An arginine projects from a helix of the target, an ABM domain-containing protein from Alphaproteobacteria. Its side chain offers a positive charge, hydrogen-bond donors and a nonpolar stem, and the starting nanobody (VHH) engages all of these. Every structure and binding effect described here is predicted by computation rather than measured.

Target sequence: MIIVTGAFTAHPDTIGRLMEICVAHSRRSRMELGCIKHHVYANCEDPLKLFFYEEWTDEDALRAHFNVPESNAFVAEARSLAADGVGPTVFTGDRQ

Starting nanobody: QVQLVETGGGLVQAGGSLRLSCAASGNISDANILGWYRQAPGKQRELVAAIVSGDYLKYADSVQGRFTISRDNAKNAVYLQMNSLTPEDTAVYFCNAYMFDSPRSLRLKDYWGQGTQVTVSS

Numbering is sequential along each chain, with no antibody scheme applied. The arginine is target R79, met by binder Y37, N96, Y98 and D110. The binder's CDR1 and CDR2 loops lie along the target from F66 to A76, while CDR3 also covers target E59 to F66. Each step modifies the running best, initially the starting nanobody.

## Step 1: F100H/S105A

F100H/S105A yields a binder predicted to grip the target less firmly than the starting design. In CDR3, F100 rests against target R63 and F66, whereas the smaller, more polar histidine only grazes F66. Position 105 also loses its backbone hydrogen bond to target R63. Either loss could be responsible.

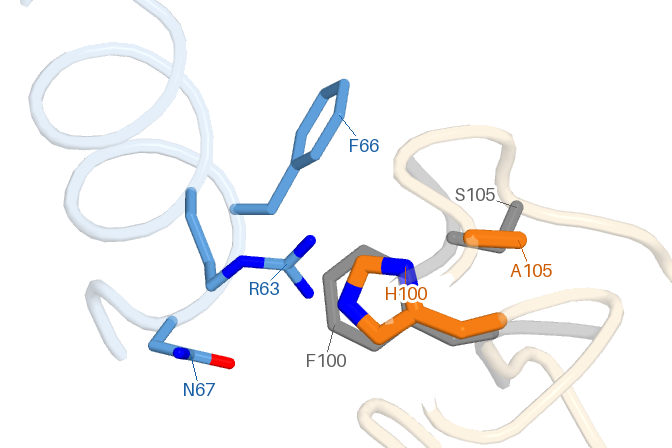
F100H/S105A near target R63, F66 and N67, with old side chains in gray, new ones in orange and target residues in blue. These views use one predicted model apiece and draw its polar contacts as dashes; only those that persist from model to model count as bonds in the text.

## Step 2: L108M

For the L108M variant, the predicted affinity improves. This CDR3 leucine lies against target F66; methionine keeps that contact and also reaches target P88. A flexible nonpolar chain suits both rings, although the added contact need not be what produces the gain. L108M enters the running best.

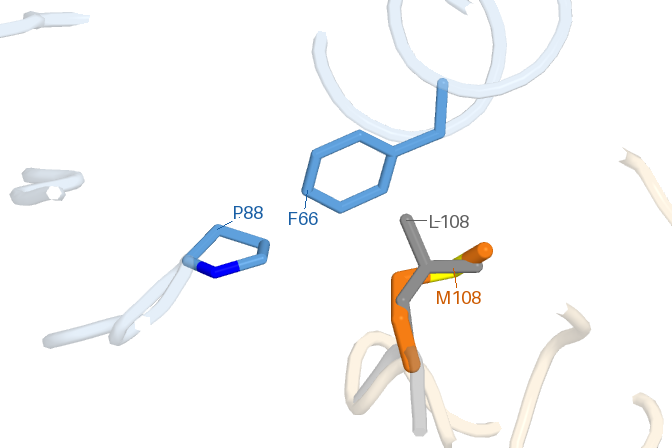
L108M beside target F66 and P88.

## Step 3: N32L/S53T

Summary for N32L/S53T: a computed improvement. In CDR1, leucine gives up the hydrogen bonds of N32 to target N67 and the F66 backbone, and only brushes the surface. In CDR2, threonine keeps the serine's hydrogen bond to target N72 and leans on N67, but loses the N67 backbone bond and the P69 contact.

Binder Y56 now meets target P69, and binder K58 meets target A73 and E77, while some framework and CDR3 contacts lapse. Better seating of CDR2 may explain the gain. Both substitutions are carried forward, their contributions unresolved.

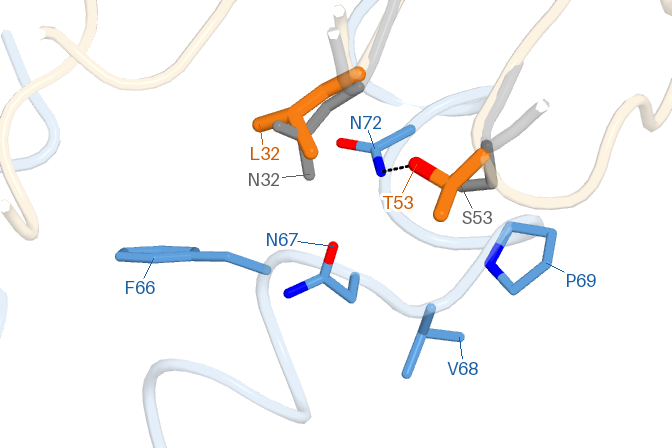
N32L/S53T with target F66, N67, V68, P69 and N72.

## Step 4: I33L/Y98K

I33L/Y98K yields a binder modelled to hold the target far less firmly than the running best. Beforehand, I33 of CDR1 nestles against target N72, V75 and A76, and Y98 of CDR3 skims target V75, R79 and P88. The variant cannot be placed reliably, so its contacts are unknown. Moving the isoleucine's branch point might spoil a close fit, but the lysine's share cannot be separated.

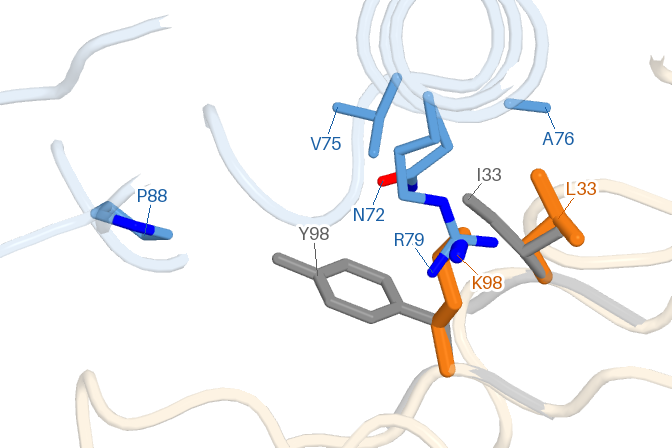
I33L/Y98K, laid onto the earlier design's pose, with target N72, V75, A76, R79 and P88.

## Step 5: D30G

For the D30G variant, the expected affinity holds steady. Neither aspartate nor glycine at this CDR1 position makes lasting contact with the target, which probably explains the indifference. The running best keeps D30.

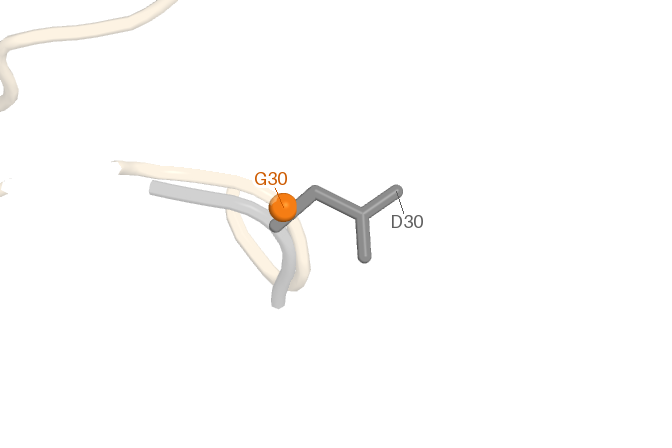
D30G, with no target residue near enough to draw.

## Step 6: F100W/R104D

Summary for F100W/R104D: a predicted setback. Tryptophan still covers target R63 and F66, and position 104 keeps its backbone hydrogen bond to R63. Binder L106, however, shifts from target F66 toward L62. The larger ring may crowd CDR3, though the charge reversal could also matter.

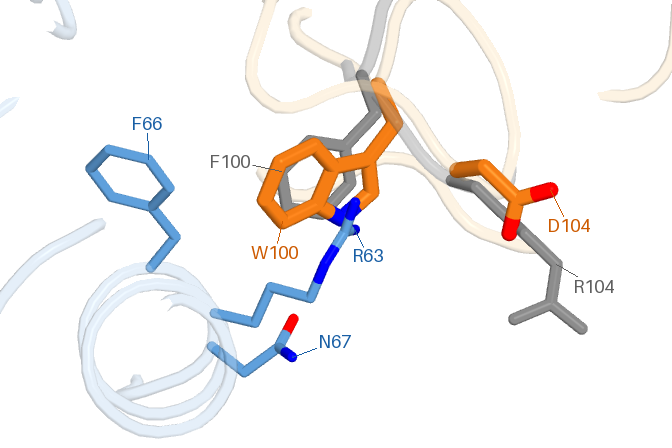
F100W/R104D near target R63, F66 and N67.

## Step 7: I33H/S105R

I33H/S105R yields a binder expected to grip far less firmly than the running best. With no trustworthy pose, the fate of the I33 contacts and of the S105 backbone bond to target R63 is unknown. Histidine seems a poor match for nonpolar target V75 and A76, and the new arginine might be repelled by R63.

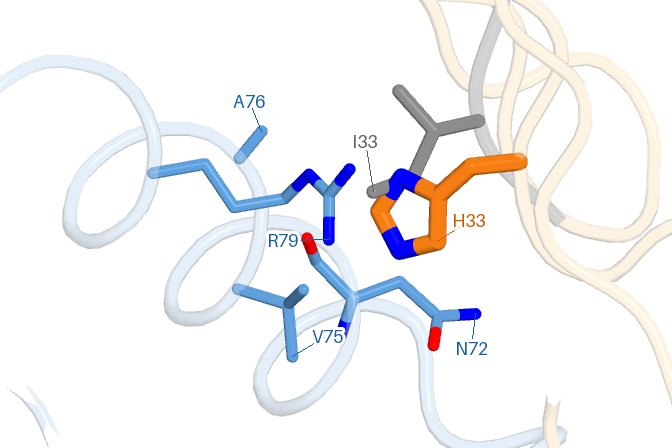
I33H with target N72, V75, A76 and R79.

## Step 8: D55G/R104G

For the D55G/R104G variant, the computed affinity is about unchanged. Position 55 in CDR2 stays clear of the target. Position 104 bonds to target R63 through its backbone, which glycine can do equally well, and the loss of a similar bond from binder P103 carries no evident cost. Neither substitution is kept.

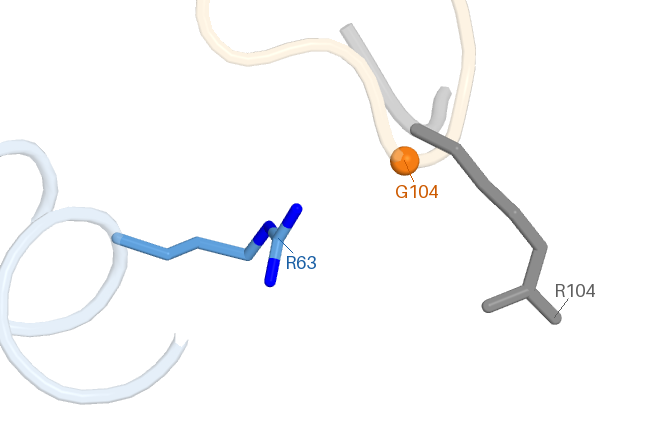
R104G beside target R63.

## Step 9: F100N/L106F

Summary for F100N/L106F: a large predicted setback. Asparagine leaves target R63 and scarcely reaches F66. Phenylalanine at 106 retains the leucine's contacts with target E59, R63, F66 and V90 and adds L62, yet the backbone bonds from binder P103, R104 and S105 to R63 all disappear. Removing one ring and inserting another apparently displaces the CDR3 tip.

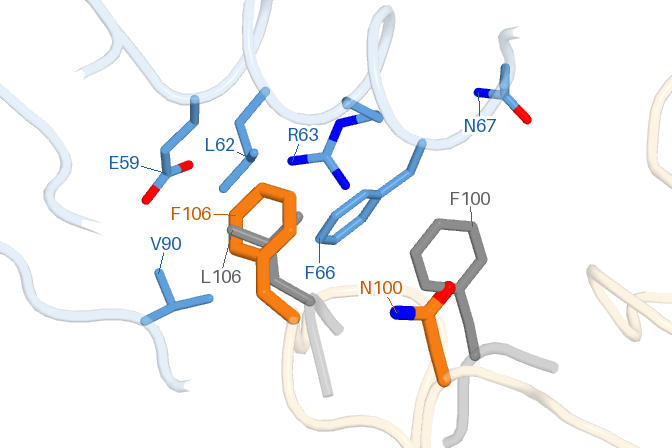
F100N/L106F with target E59, L62, R63, F66, N67 and V90.

## Step 10: F100W/S105T

F100W/S105T yields a binder with a weaker modelled grip than the running best. Tryptophan keeps target R63 and F66, and threonine keeps the backbone bond to R63. Binder R104 loses its own bond, however, and L106 and M108 both leave target F66. L106 moves toward target L62 just as in step 6, which suggests that tryptophan displaces its neighbours.

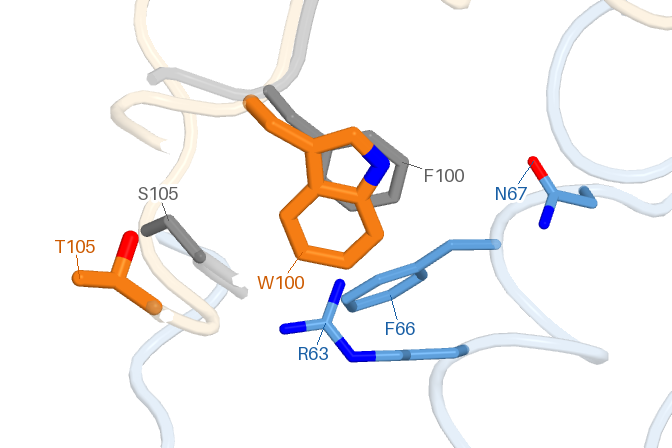
F100W/S105T near target R63, F66 and N67.

## Step 11: K58V/Y98R

For the K58V/Y98R variant, the predicted affinity rises. Valine in CDR2 keeps the contact with target A73 but surrenders the lysine's salt bridge to E77. Arginine at 98 settles against target V75, which tyrosine only skimmed, despite bringing a like charge near target R79.

Binder L47 and T53 regain hydrogen bonds to target S80 and N67 respectively, and L106 adds target L62. Closer overall fit may outweigh the electrostatic costs, though neither substitution can be credited alone. Both join the running best.

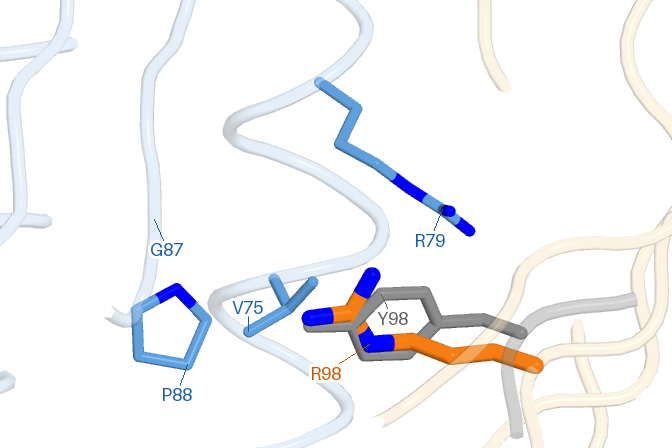
Y98R with target V75, R79, G87 and P88.

## Step 12: F100K

Summary for F100K: a major computed setback. Lysine makes no stable contact where phenylalanine covered target R63 and F66. The whole binder shifts, and binder Y37, T53 and P103 lose hydrogen bonds to target R79, N67 and R63 respectively. This lone substitution suggests that the ring anchors the pose and that a flexible cation beside R63 cannot replace it.

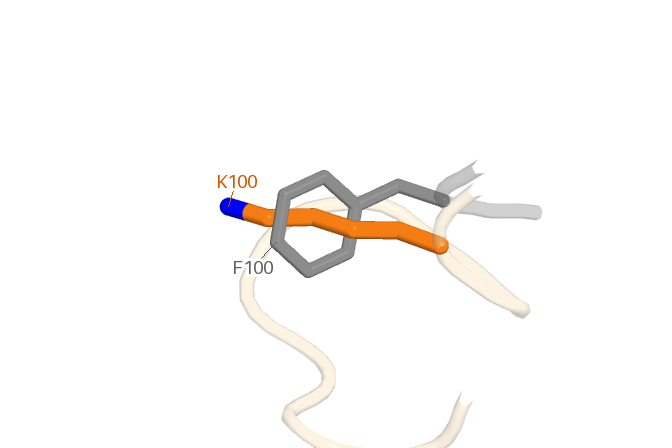
F100K, with the old binder laid onto the new pose and no target residue near enough to draw.

## Step 13: L32R/D110R

L32R/D110R yields a binder predicted to hold on far less firmly than the running best. Arginine at 32 preserves the contact with target N67 and adds a hydrogen bond. At 110 in CDR3, the salt bridge to target R79 becomes an encounter of like charges. Binder Y37 and W112 come to rest against R79, but the hydrogen bonds it made with Y37 and N96 are gone. Disruption of this polar network is the likelier cause.

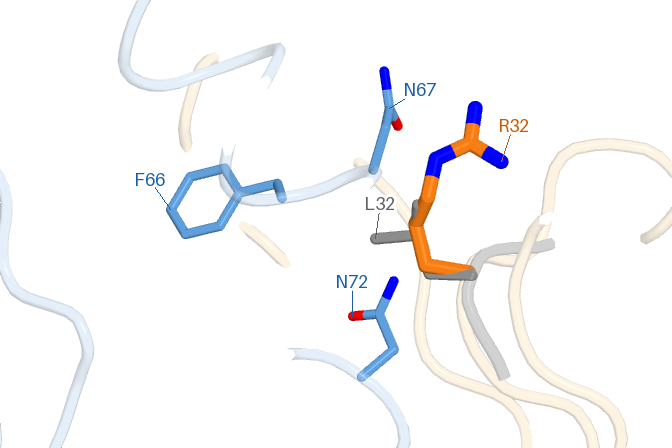
L32R with target F66, N67 and N72.

## Step 14: F100Y

For the F100Y variant, the modelled affinity stays about level. Tyrosine preserves the ring's contacts with target R63 and F66 and adds a hydrogen bond to N67, while binder L47 loses target S80 and M108 loses target P88. The shared benzene ring appears to be what counts. F100 remains.

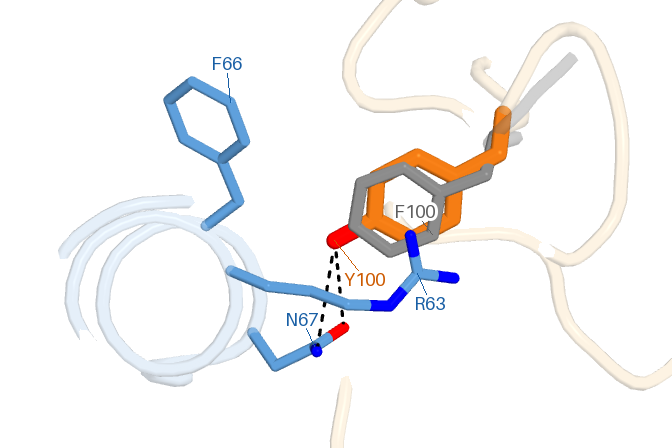
F100Y with target R63, F66 and N67.

## Step 15: I33M/D110G

Summary for I33M/D110G: a large setback in predicted binding. Methionine retains target A76 but leaves N72 and V75, and glycine cannot form the salt bridge to target R79. Hydrogen bonds from binder Y37, L47 and T53 also lapse. Both a snug nonpolar fit and a charge pair are lost, and their costs cannot be told apart.

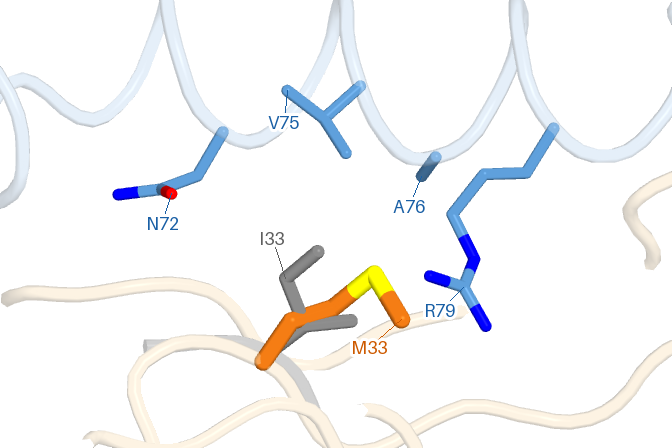
I33M with target N72, V75, A76 and R79.

## Step 16: M108I

M108I yields a binder expected to grip about as firmly as the running best. Isoleucine stays against target F66 but falls short of P88, so the proline contact seems dispensable in this design. M108 is retained.

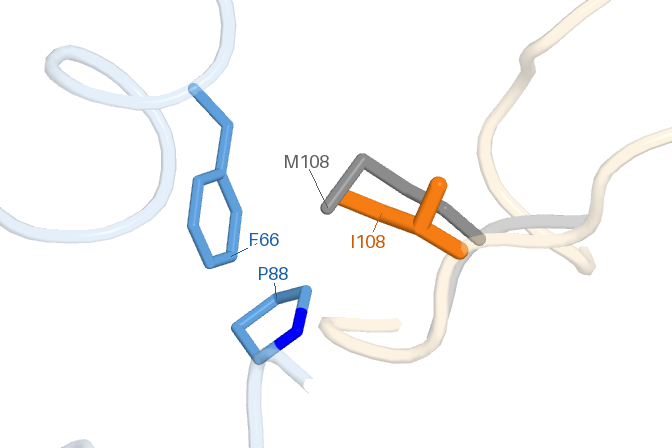
M108I beside target F66 and P88.

## Step 17: Y56I/M99R

For the Y56I/M99R variant, the computed affinity holds steady. In CDR2, isoleucine lies against target P69 as tyrosine does, suggesting that nonpolar surface suffices there. Position 99 in CDR3 has no persistent target contact with either side chain. Neither change is adopted.

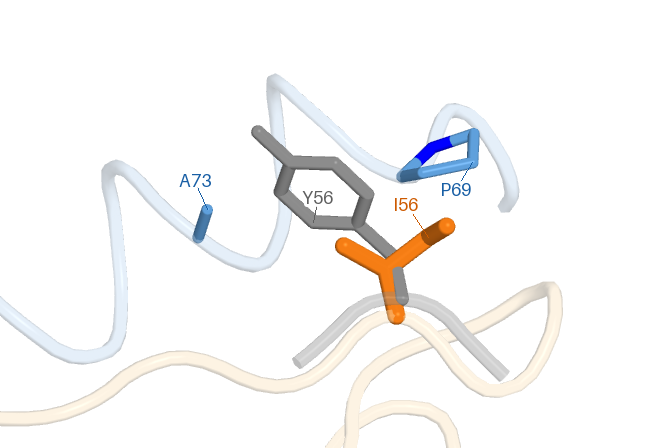
Y56I with target P69 and A73.

## Step 18: L106M

Summary for L106M: a neutral change in predicted binding. Methionine keeps target L62, R63 and F66 but loses E59. In the framework, Y37 trades its hydrogen bond to target R79 for simple contact, and Q44 gains a bond to target D13. A similarly sized aliphatic chain appears to serve equally well, and L106 stays.

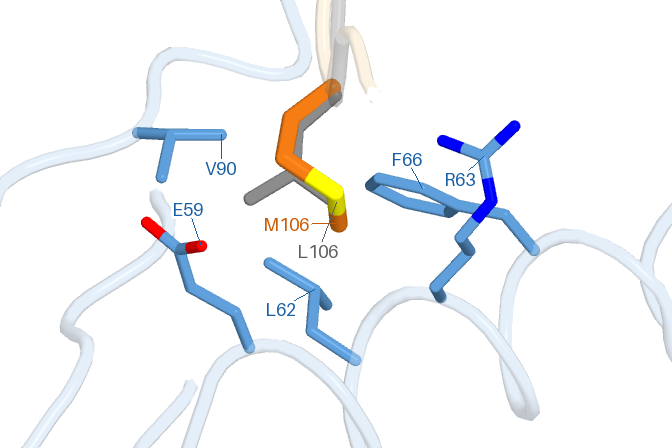
L106M with target E59, L62, R63, F66 and V90.

## Step 19: D55G/M108L

D55G/M108L yields a binder whose predicted grip about matches the running best. Position 55 again makes no lasting contact. Leucine at 108 now reaches both target F66 and P88, although binder L106 slips off F66. The advantage of methionine in step 2 may therefore depend on the surrounding residues. The running best is unchanged.

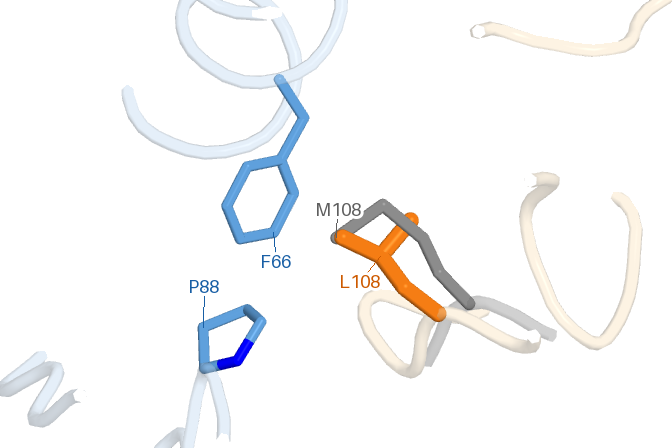
M108L beside target F66 and P88.

## What the predictions favor

The best design overall comes from step 11 and carries N32L/S53T/K58V/Y98R/L108M. It is predicted to bind far better than the starting nanobody, with a confidently modelled interface.

Final sequence: QVQLVETGGGLVQAGGSLRLSCAASGNISDALILGWYRQAPGKQRELVAAIVTGDYLVYADSVQGRFTISRDNAKNAVYLQMNSLTPEDTAVYFCNARMFDSPRSLRMKDYWGQGTQVTVSS

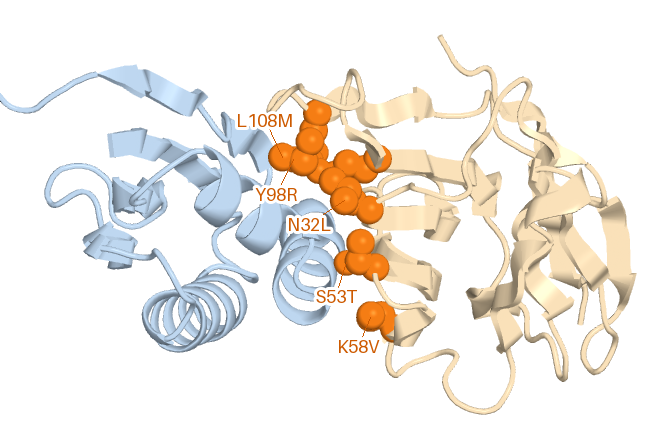
The final complex, with the target in pale blue, the binder in pale orange and side chains that differ from the start as orange spheres.

Around target R63 and F66, the predictions favor phenylalanine or tyrosine at binder position 100, supported by aliphatic side chains at 106 and 108. Lysine at 100 is strongly disfavored, and variants with histidine, asparagine or tryptophan there also lose predicted affinity, though each has a second substitution. The CDR3 tip holds target R63 through its backbone, so its shape probably matters more than its side chains.

At target R79, the predictions favor an acid at binder 110, with Y37 and N96 as hydrogen-bond partners. Over target N72, V75 and A76, they favor isoleucine at binder 33. Every variant altering 33 or 110 fares far worse, although neither position is changed alone.

Binder L32 with T53 is favored near target N67 and N72, as is V58 with R98 along target A73 and V75. Binder 56 accepts tyrosine or isoleucine against target P69, while 30, 55 and 99 appear tolerant. Above all, the predictions argue against pursuing an extra contact at the expense of the ring at 100, the fit at 33 or the salt bridge to target R79.